# Fitting a minibinder to a transglycosylase SLT domain

The surface to be covered is made largely of loops, bordered by short stretches of helix and a strand, with aromatic side chains and prolines among its polar groups. It belongs to a transglycosylase SLT domain-containing protein from Gammaproteobacteria.

Target sequence: MVTRSALIMMLALCTASAQADIPPLYQRVAQKHGIPAKVLYSLALGESKARLTSGQVRPWPWTLNVRGKPYFYASYDEACRALHRFMTQTHLVDIGLTQHNWRWQKAHFSSPCAVFDPVANLNHAATLLLEGKRKHGNWVNAAGYFHRPAGGPKARRYEAIFIAHLKQLSHL

The starting minibinder, 68 residues long: MSDEERRLKRLARKSSPARSFAKSIKRSRKPGESDEEALERIRKELKAFLLPFVPDEFLEVVAYLLRR

The predicted pose of the binder on its target:
Amino acid sequence: MVTRSALIMMLALCTASAQADIPPLYQRVAQKHGIPAKVLYSLALGESKARLTSGQVRPWPWTLNVRGKPYFYASYDEACRALHRFMTQTHLVDIGLTQHNWRWQKAHFSSPCAVFDPVANLNHAATLLLEGKRKHGNWVNAAGYFHRPAGGPKARRYEAIFIAHLKQLSHL
Amino acid sequence: MSDEERRLKRLARKSSPARSFAKSIKRSRKPGESDEEALERIRKELKAFLLPFVPDEFLEVVAYLLRR
């Protein structure tokens, strides 16, 4: 009979080694779609364009990019209000954890603000990664396809960023 | 003005995400809540679901903006 103390140590060791660096939401969505969690998380990291001199900001759900300029909000309500205001002027917006392009992805969401929902955002990103994997045969090119389906130098540059994040997670 | 404060002012000028985040914290405060209490509440809410590490420099810039 396994003692309570031995069971607790086994669970602690398993959770510490397996889960330390990839947030649980990414793991749940990745498992649901049958993709590697580090692929989904590396995609979200690659789409996080806001940087400070000391490092990069991790993915934040209440994030907009409007014509190349990033904005962070403290809540869904503030982000949604800002999105509606920007969209009176431009539809060149990228939304949420994986920065979905509204023009190309609007058919998959009930409204612009629906793209902010972390679960919905990641579920759709996973379907796009699977589409790219089917088309191109590997996750690196799938990430490039996600970022720029037309390909070319921008897709290649994004793939290099994605590879760097993927390597960093594989060492942990 | 100290060298650190001059640095933070420069970083705040260059960081659209920090400026929009600070503004949204002020607009999202609950009655009687300070800016610092609102920031901590929002950080806890995010940690519960996403667990992303926000760099200390980003939080320093946000705190600087909230003091202004």

All structures and outcomes here are computed, and none has been checked by experiment. The starting design cannot be placed on the target with confidence. Each candidate adds one or two binder substitutions to the best design so far and is judged against it.

## Helix 2 and the loop after helix 3

Q: What does F21K, in the binder's helix 2, do?

A: It is predicted to be damaging. A charged side chain replaces an aromatic ring, but neither version has a reliable pose, so contacts cannot explain the result.

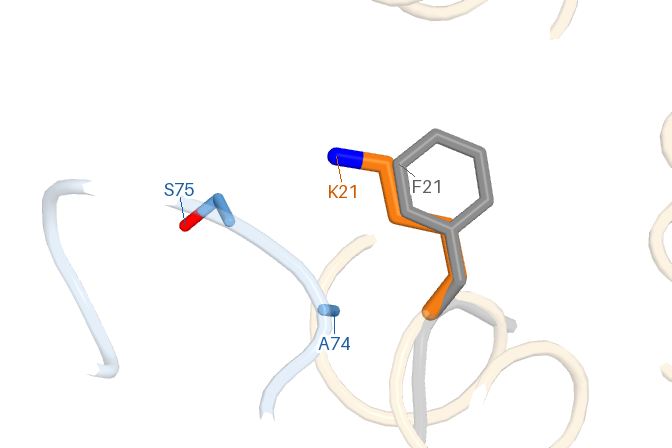
F21K overlaid near target A74 and S75, with the old side chain gray, the new one orange and target residues blue. Only one of the repeated predictions is pictured each time, with dashes for its possible hydrogen bonds; the discussion ignores those that don't recur across predictions.

Q: How does F53Y fare, in the loop after helix 3?

A: The prediction is again damaging. Tyrosine adds only a hydroxyl group, and the placement remains too uncertain to interpret. The starting design stays.

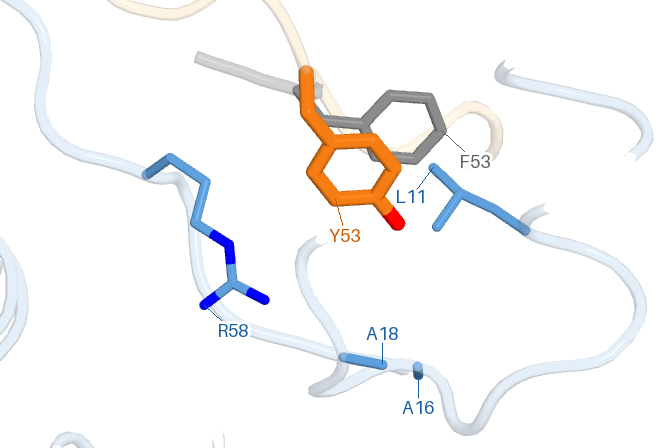
F53Y overlaid near target L11, A16, A18 and R58.

Q: What about P17A, early in helix 2?

A: This is predicted to be strongly advantageous and gives the best design so far. A confident pose appears, in which binder A17 rests against target P70 and F72 and forms a backbone-to-backbone hydrogen bond with P70. Proline lacks an amide hydrogen and restricts the backbone, so removing it plausibly lets this end of the helix meet the target.

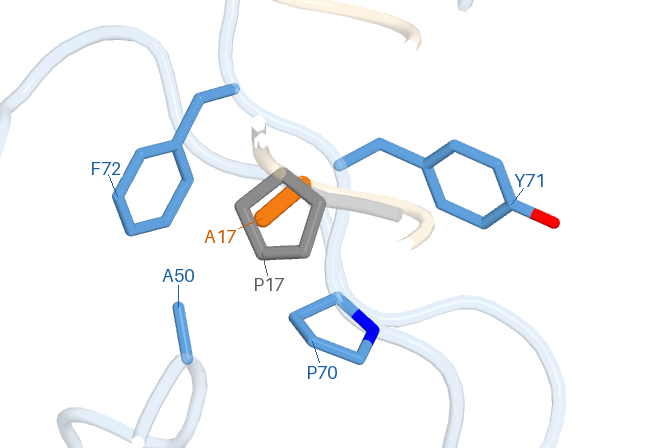
P17A beside target A50, P70, Y71 and F72.

Q: With alanine carried forward, what is the effect of F53I?

A: It is predicted to be severely damaging. Binder F53 only grazes target R58, yet isoleucine leaves no dependable pose. So faint a contact does not account for the loss.

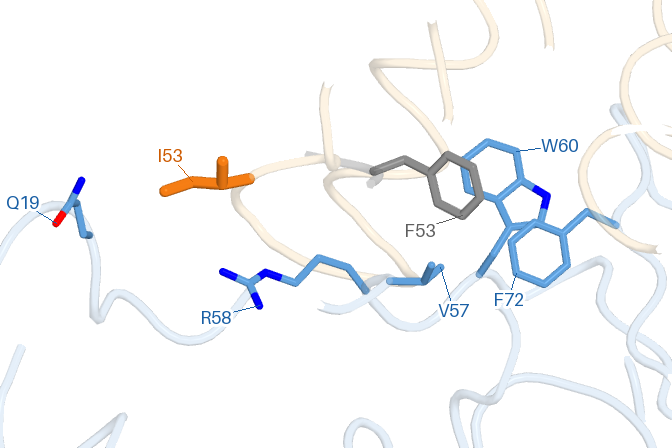
F53I overlaid near target V57, R58, W60 and F72.

Q: What follows from L50P, in the same loop?

A: The candidate is predicted to be damaging. Binder L50 brushes target P23, P59 and P61, whereas proline settles against target P24. Binder E57 gains contact with target S54, but binder S24 and I42 lose their packing against target A74 and W60, respectively. A stiffer loop may buy local contact at the expense of the helices.

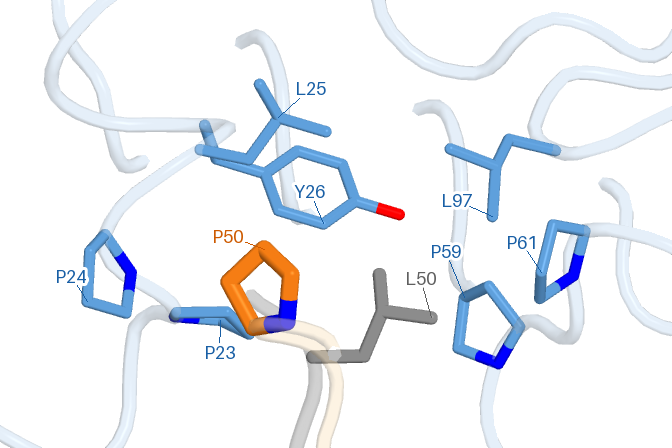
L50P among target P23, P24, L25, P59 and P61.

## The helical faces and the adjoining loop

Q: How does S28K/E57Q, spanning helices 2 and 4, perform?

A: The pair is predicted to be highly damaging, and the pose becomes uncertain. Binder S28 hardly reaches target A74, S75 and E78. Binder E57, however, lies against target L52 and T53 and hydrogen-bonds to T53 and to the backbone of T53 and S54. Neutral glutamine may serve that loop less well than a carboxylate, though the two substitutions are not separated.

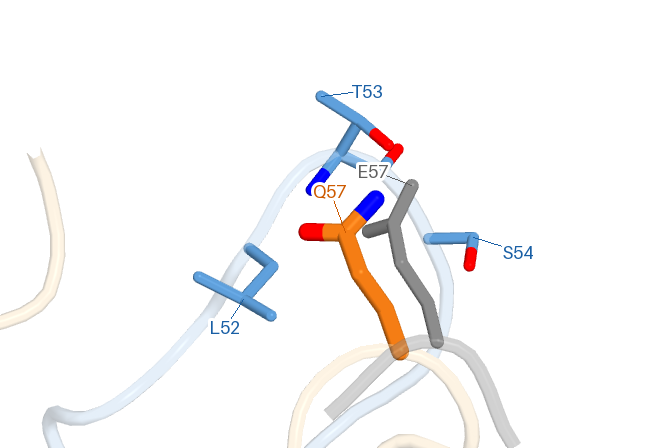
E57Q overlaid near target L52, T53 and S54.

Q: What happens with S24E/L46M, in helices 2 and 3?

A: A severely damaging effect is predicted, with no reliable placement. Beforehand, binder S24 fits against target Y73 and A74, hydrogen-bonding to the A74 backbone, while binder L46 meets target W60 and P61. Glutamate is larger than serine and lacks its hydroxyl donor, and methionine is more flexible than leucine. Either could disturb the fit.

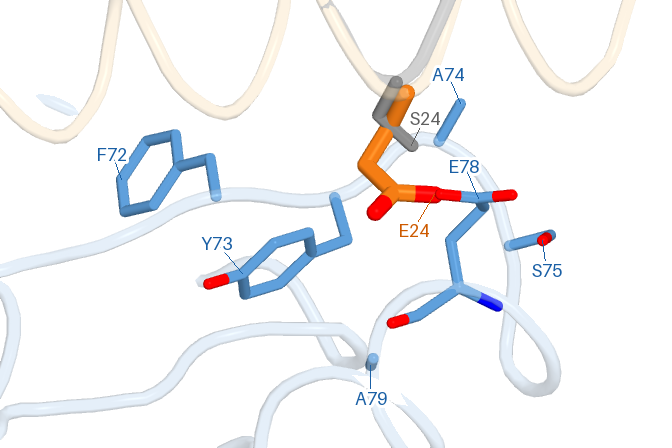
S24E overlaid near target Y73, A74 and E78.

Q: What does F49W do in helix 3?

A: It is predicted to be tolerated, with no clear gain, so it is not kept. The ring moves from target L25 to P118 as the pose shifts, and binder F53 and E57 pick up packing against target R58 and S54, respectively. The two arrangements appear roughly equivalent.

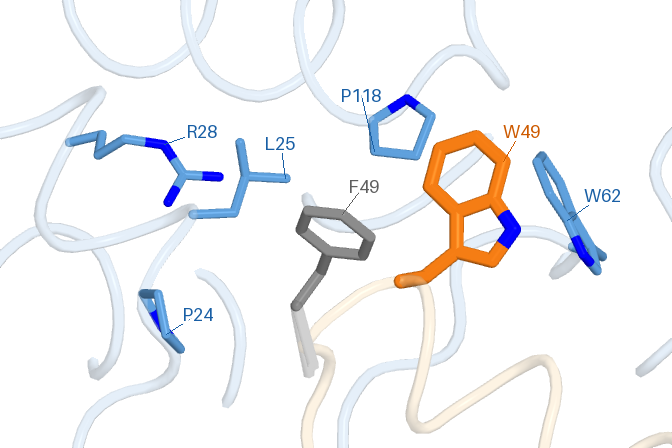
F49W with target P24, L25, W62 and P118.

Q: How does the loop respond to F53L?

A: Leucine is predicted to be very damaging. Phenylalanine's light touch on target R58 gives way to an uncertain pose. With tyrosine and isoleucine also faring worse, the unmodified phenyl ring may help shape the binder's loop, although the target contacts do not show this.

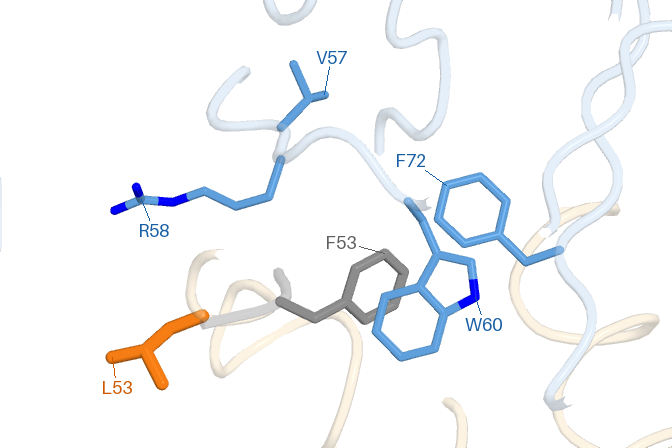
F53L with target V57, R58, W60 and F72.

Q: What comes of F21W/I42Y, in helices 2 and 3?

A: This candidate is predicted to be severely damaging and cannot be placed confidently. Binder F21 lies against target W60, F72, Y73 and A74, sharing a backbone hydrogen bond with F72, and binder I42 also meets target W60 and A74. Enlarging both side chains may overcrowd their shared patch, but neither can be blamed alone.

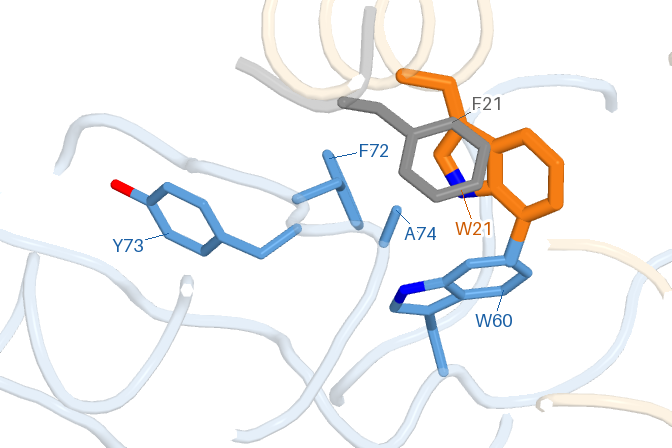
F21W with target W60, F72, Y73 and A74.

## The end of helix 3 and the loop beyond

Q: What is the effect of F49N?

A: It is predicted to be strongly advantageous, making this the best design so far. Phenylalanine leans on target L25, whereas asparagine scarcely reaches it. In the shifted pose, binder L50 packs against target P24 and L25 and forms a backbone-to-backbone hydrogen bond with L25. Binder S16, S20 and P55 give up packing against target Y71, Y73 and V57, respectively. A smaller residue at position 49 seems to let its neighbour approach the target, so the benefit probably arises next door.

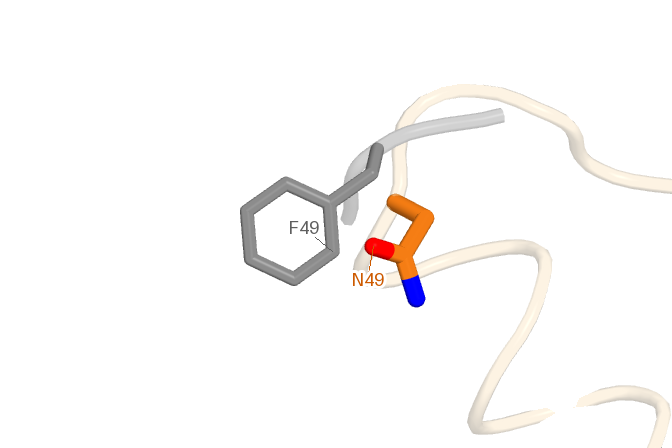
F49N overlaid, with no target residue near enough to draw.

Q: With asparagine retained, how does the loop substitution P52E fare?

A: The prediction is heavily damaging. Proline sits against target P24, while glutamate finds no lasting partner, and the hydrogen bond between binder L50 and target L25 disappears. Proline may both supply a nonpolar contact and hold the loop in shape for that bond.

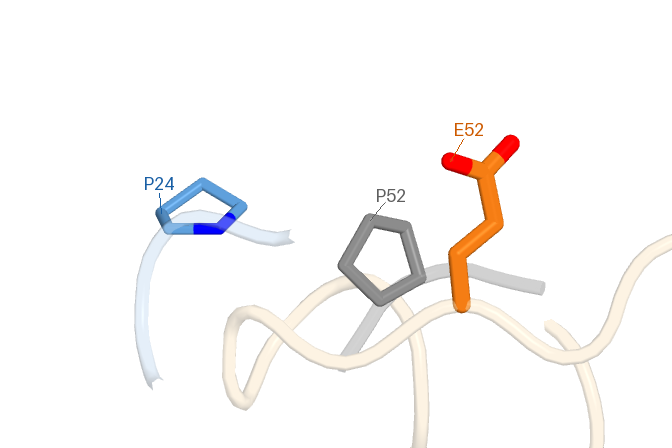
P52E beside target P24.

Q: What about V54I, further along the loop?

A: It is predicted to be highly damaging. Valine skims target R58, whereas the larger isoleucine packs against target W60. These contacts do not explain the outcome, but they show that added packing need not improve a design.

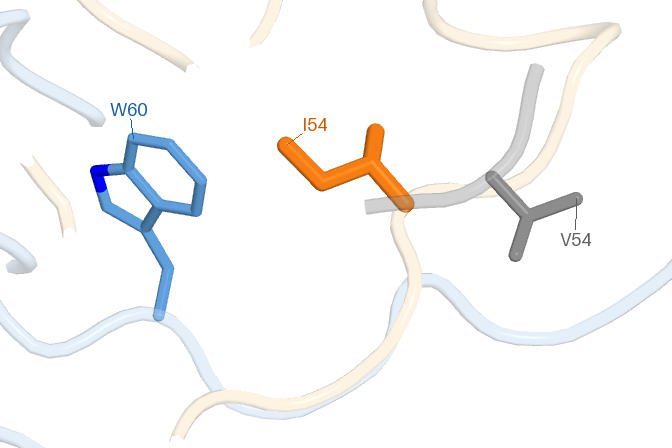
V54I overlaid beside target W60.

Q: What happens with N49Y/L51I, where helix 3 meets the loop?

A: Together they are predicted to be severely damaging. Binder L51 nestles among target L25, Y26, P61, L97 and P118, but isoleucine meets target R58 and P59 instead. Position 49 trades a faint contact with target L25 for one with P23. As the pose shifts, binder L50 loses its packing against target P24 and L25 and its backbone bond. New contacts from binder S24, L50 and P55 to target E78, P61 and V57 apparently do not compensate. Renewed bulk at 49, altered branching at 51, or both may displace the loop.

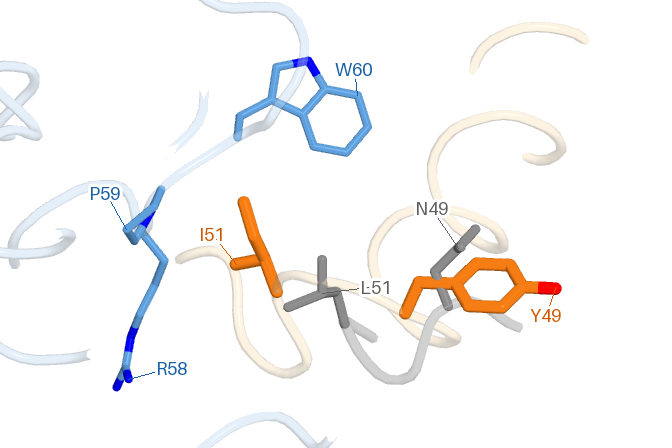
N49Y/L51I overlaid near target R58, P59 and W60.

## Helix 2 and its neighbouring helices

Q: How does A17L/F21I, within helix 2, perform?

A: It is predicted to be advantageous and becomes the best design so far. Where alanine meets target P70 and F72, leucine reaches target A50, W60 and F72 and bonds backbone to backbone with target R51. Binder I21 keeps phenylalanine's packing partners but not its backbone bond to target F72.

The pose shifts, bringing binder L11 against target T53 and binder S15 against target L52, with a hydrogen bond to the R51 backbone. Binder S16 and S20 lose their bonds to target P70 and F72, and S20 leaves target Y71. Redistributing hydrophobic bulk may steer the helix toward the target's R51 loop, though neither substitution can take sole credit.

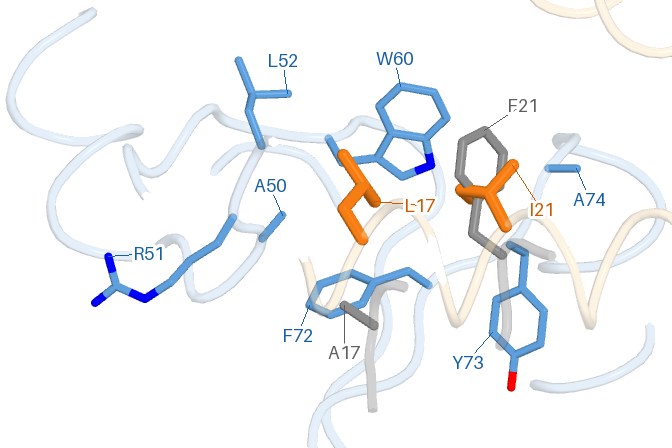
A17L/F21I with target A50, R51, W60, F72 and A74.

Q: Building on that pair, what does S24A/E45D do in helices 2 and 3?

A: It is predicted to be very damaging, leaving no trustworthy pose. Alanine lacks the hydroxyl through which binder S24 bonds to target E78 and the A74 backbone. Aspartate shortens binder E45, which rests against target W62. Either loss could matter.

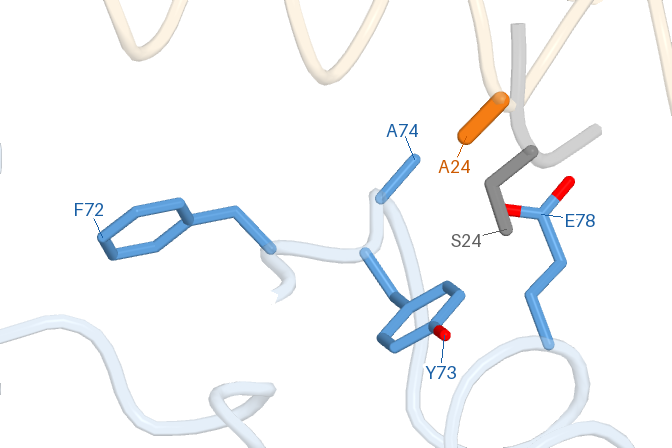
S24A with target F72, Y73, A74 and E78.

Q: What follows from L11N/S28P, in helices 1 and 2?

A: A severely damaging result is predicted, and the placement becomes uncertain. Asparagine replaces the nonpolar side chain lying against target T53. Binder S28 only brushes target E78, but proline there could distort helix 2. The two effects cannot be told apart.

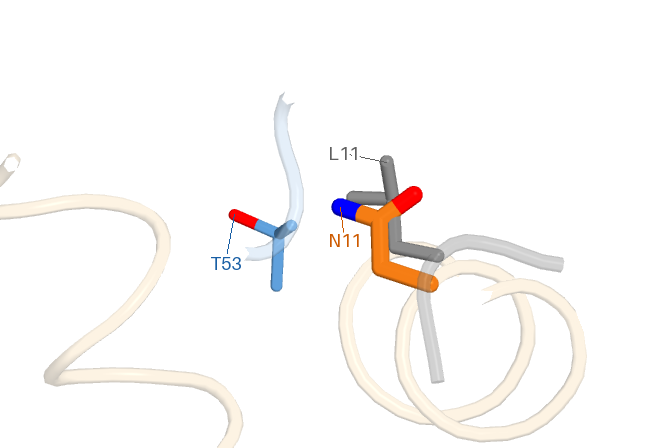
L11N overlaid beside target T53.

## The whole interface

The best design overall is the A17L/F21I candidate, which differs from the start by P17L/F21I/F49N. Together these substitutions are predicted to be strongly advantageous, and the interface is modelled with confidence.

Final sequence: MSDEERRLKRLARKSSLARSIAKSIKRSRKPGESDEEALERIRKELKANLLPFVPDEFLEVVAYLLRR

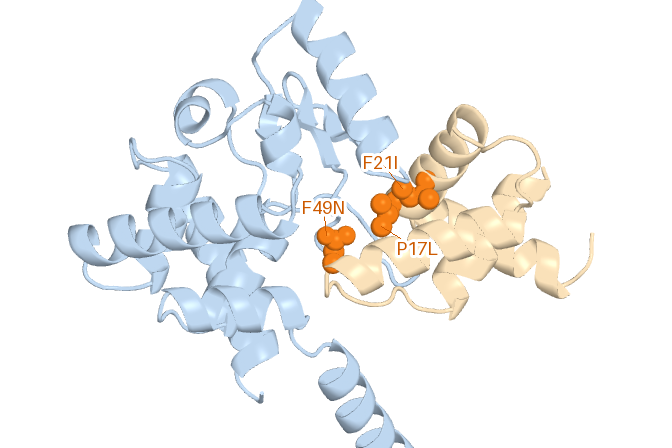
The final complex, with the target pale blue, the binder pale orange and side chains that differ from the start as orange spheres.

The predictions favor hydrophobic side chains at binder positions 17, 21, 42 and 46, gathered around target W60, with leucine at 17 paired with isoleucine at 21. They also favor asparagine over an aromatic ring at 49, leucines at 50 and 51 against the target L25 patch, and proline at 52. Binder F53 and V54 are preferred despite having little contact with the target.

Polar contacts border this packing. Binder S15 and S16 bond to the target backbone around R51, binder S24 to target A74 and E78, and binder E57 to target T53, while binder R27 forms a salt bridge with target E78. Keeping serine at 24 and glutamate at 57 looks favorable, although that evidence comes only from paired substitutions.

The predictions argue against proline at 17 or 50, lysine at 21, glutamate at 52, and enlarging 21 and 42 together. Above all, they favor side chains sized to cover the hydrophobic patches while letting the binder come close enough to hydrogen-bond with the target's backbone.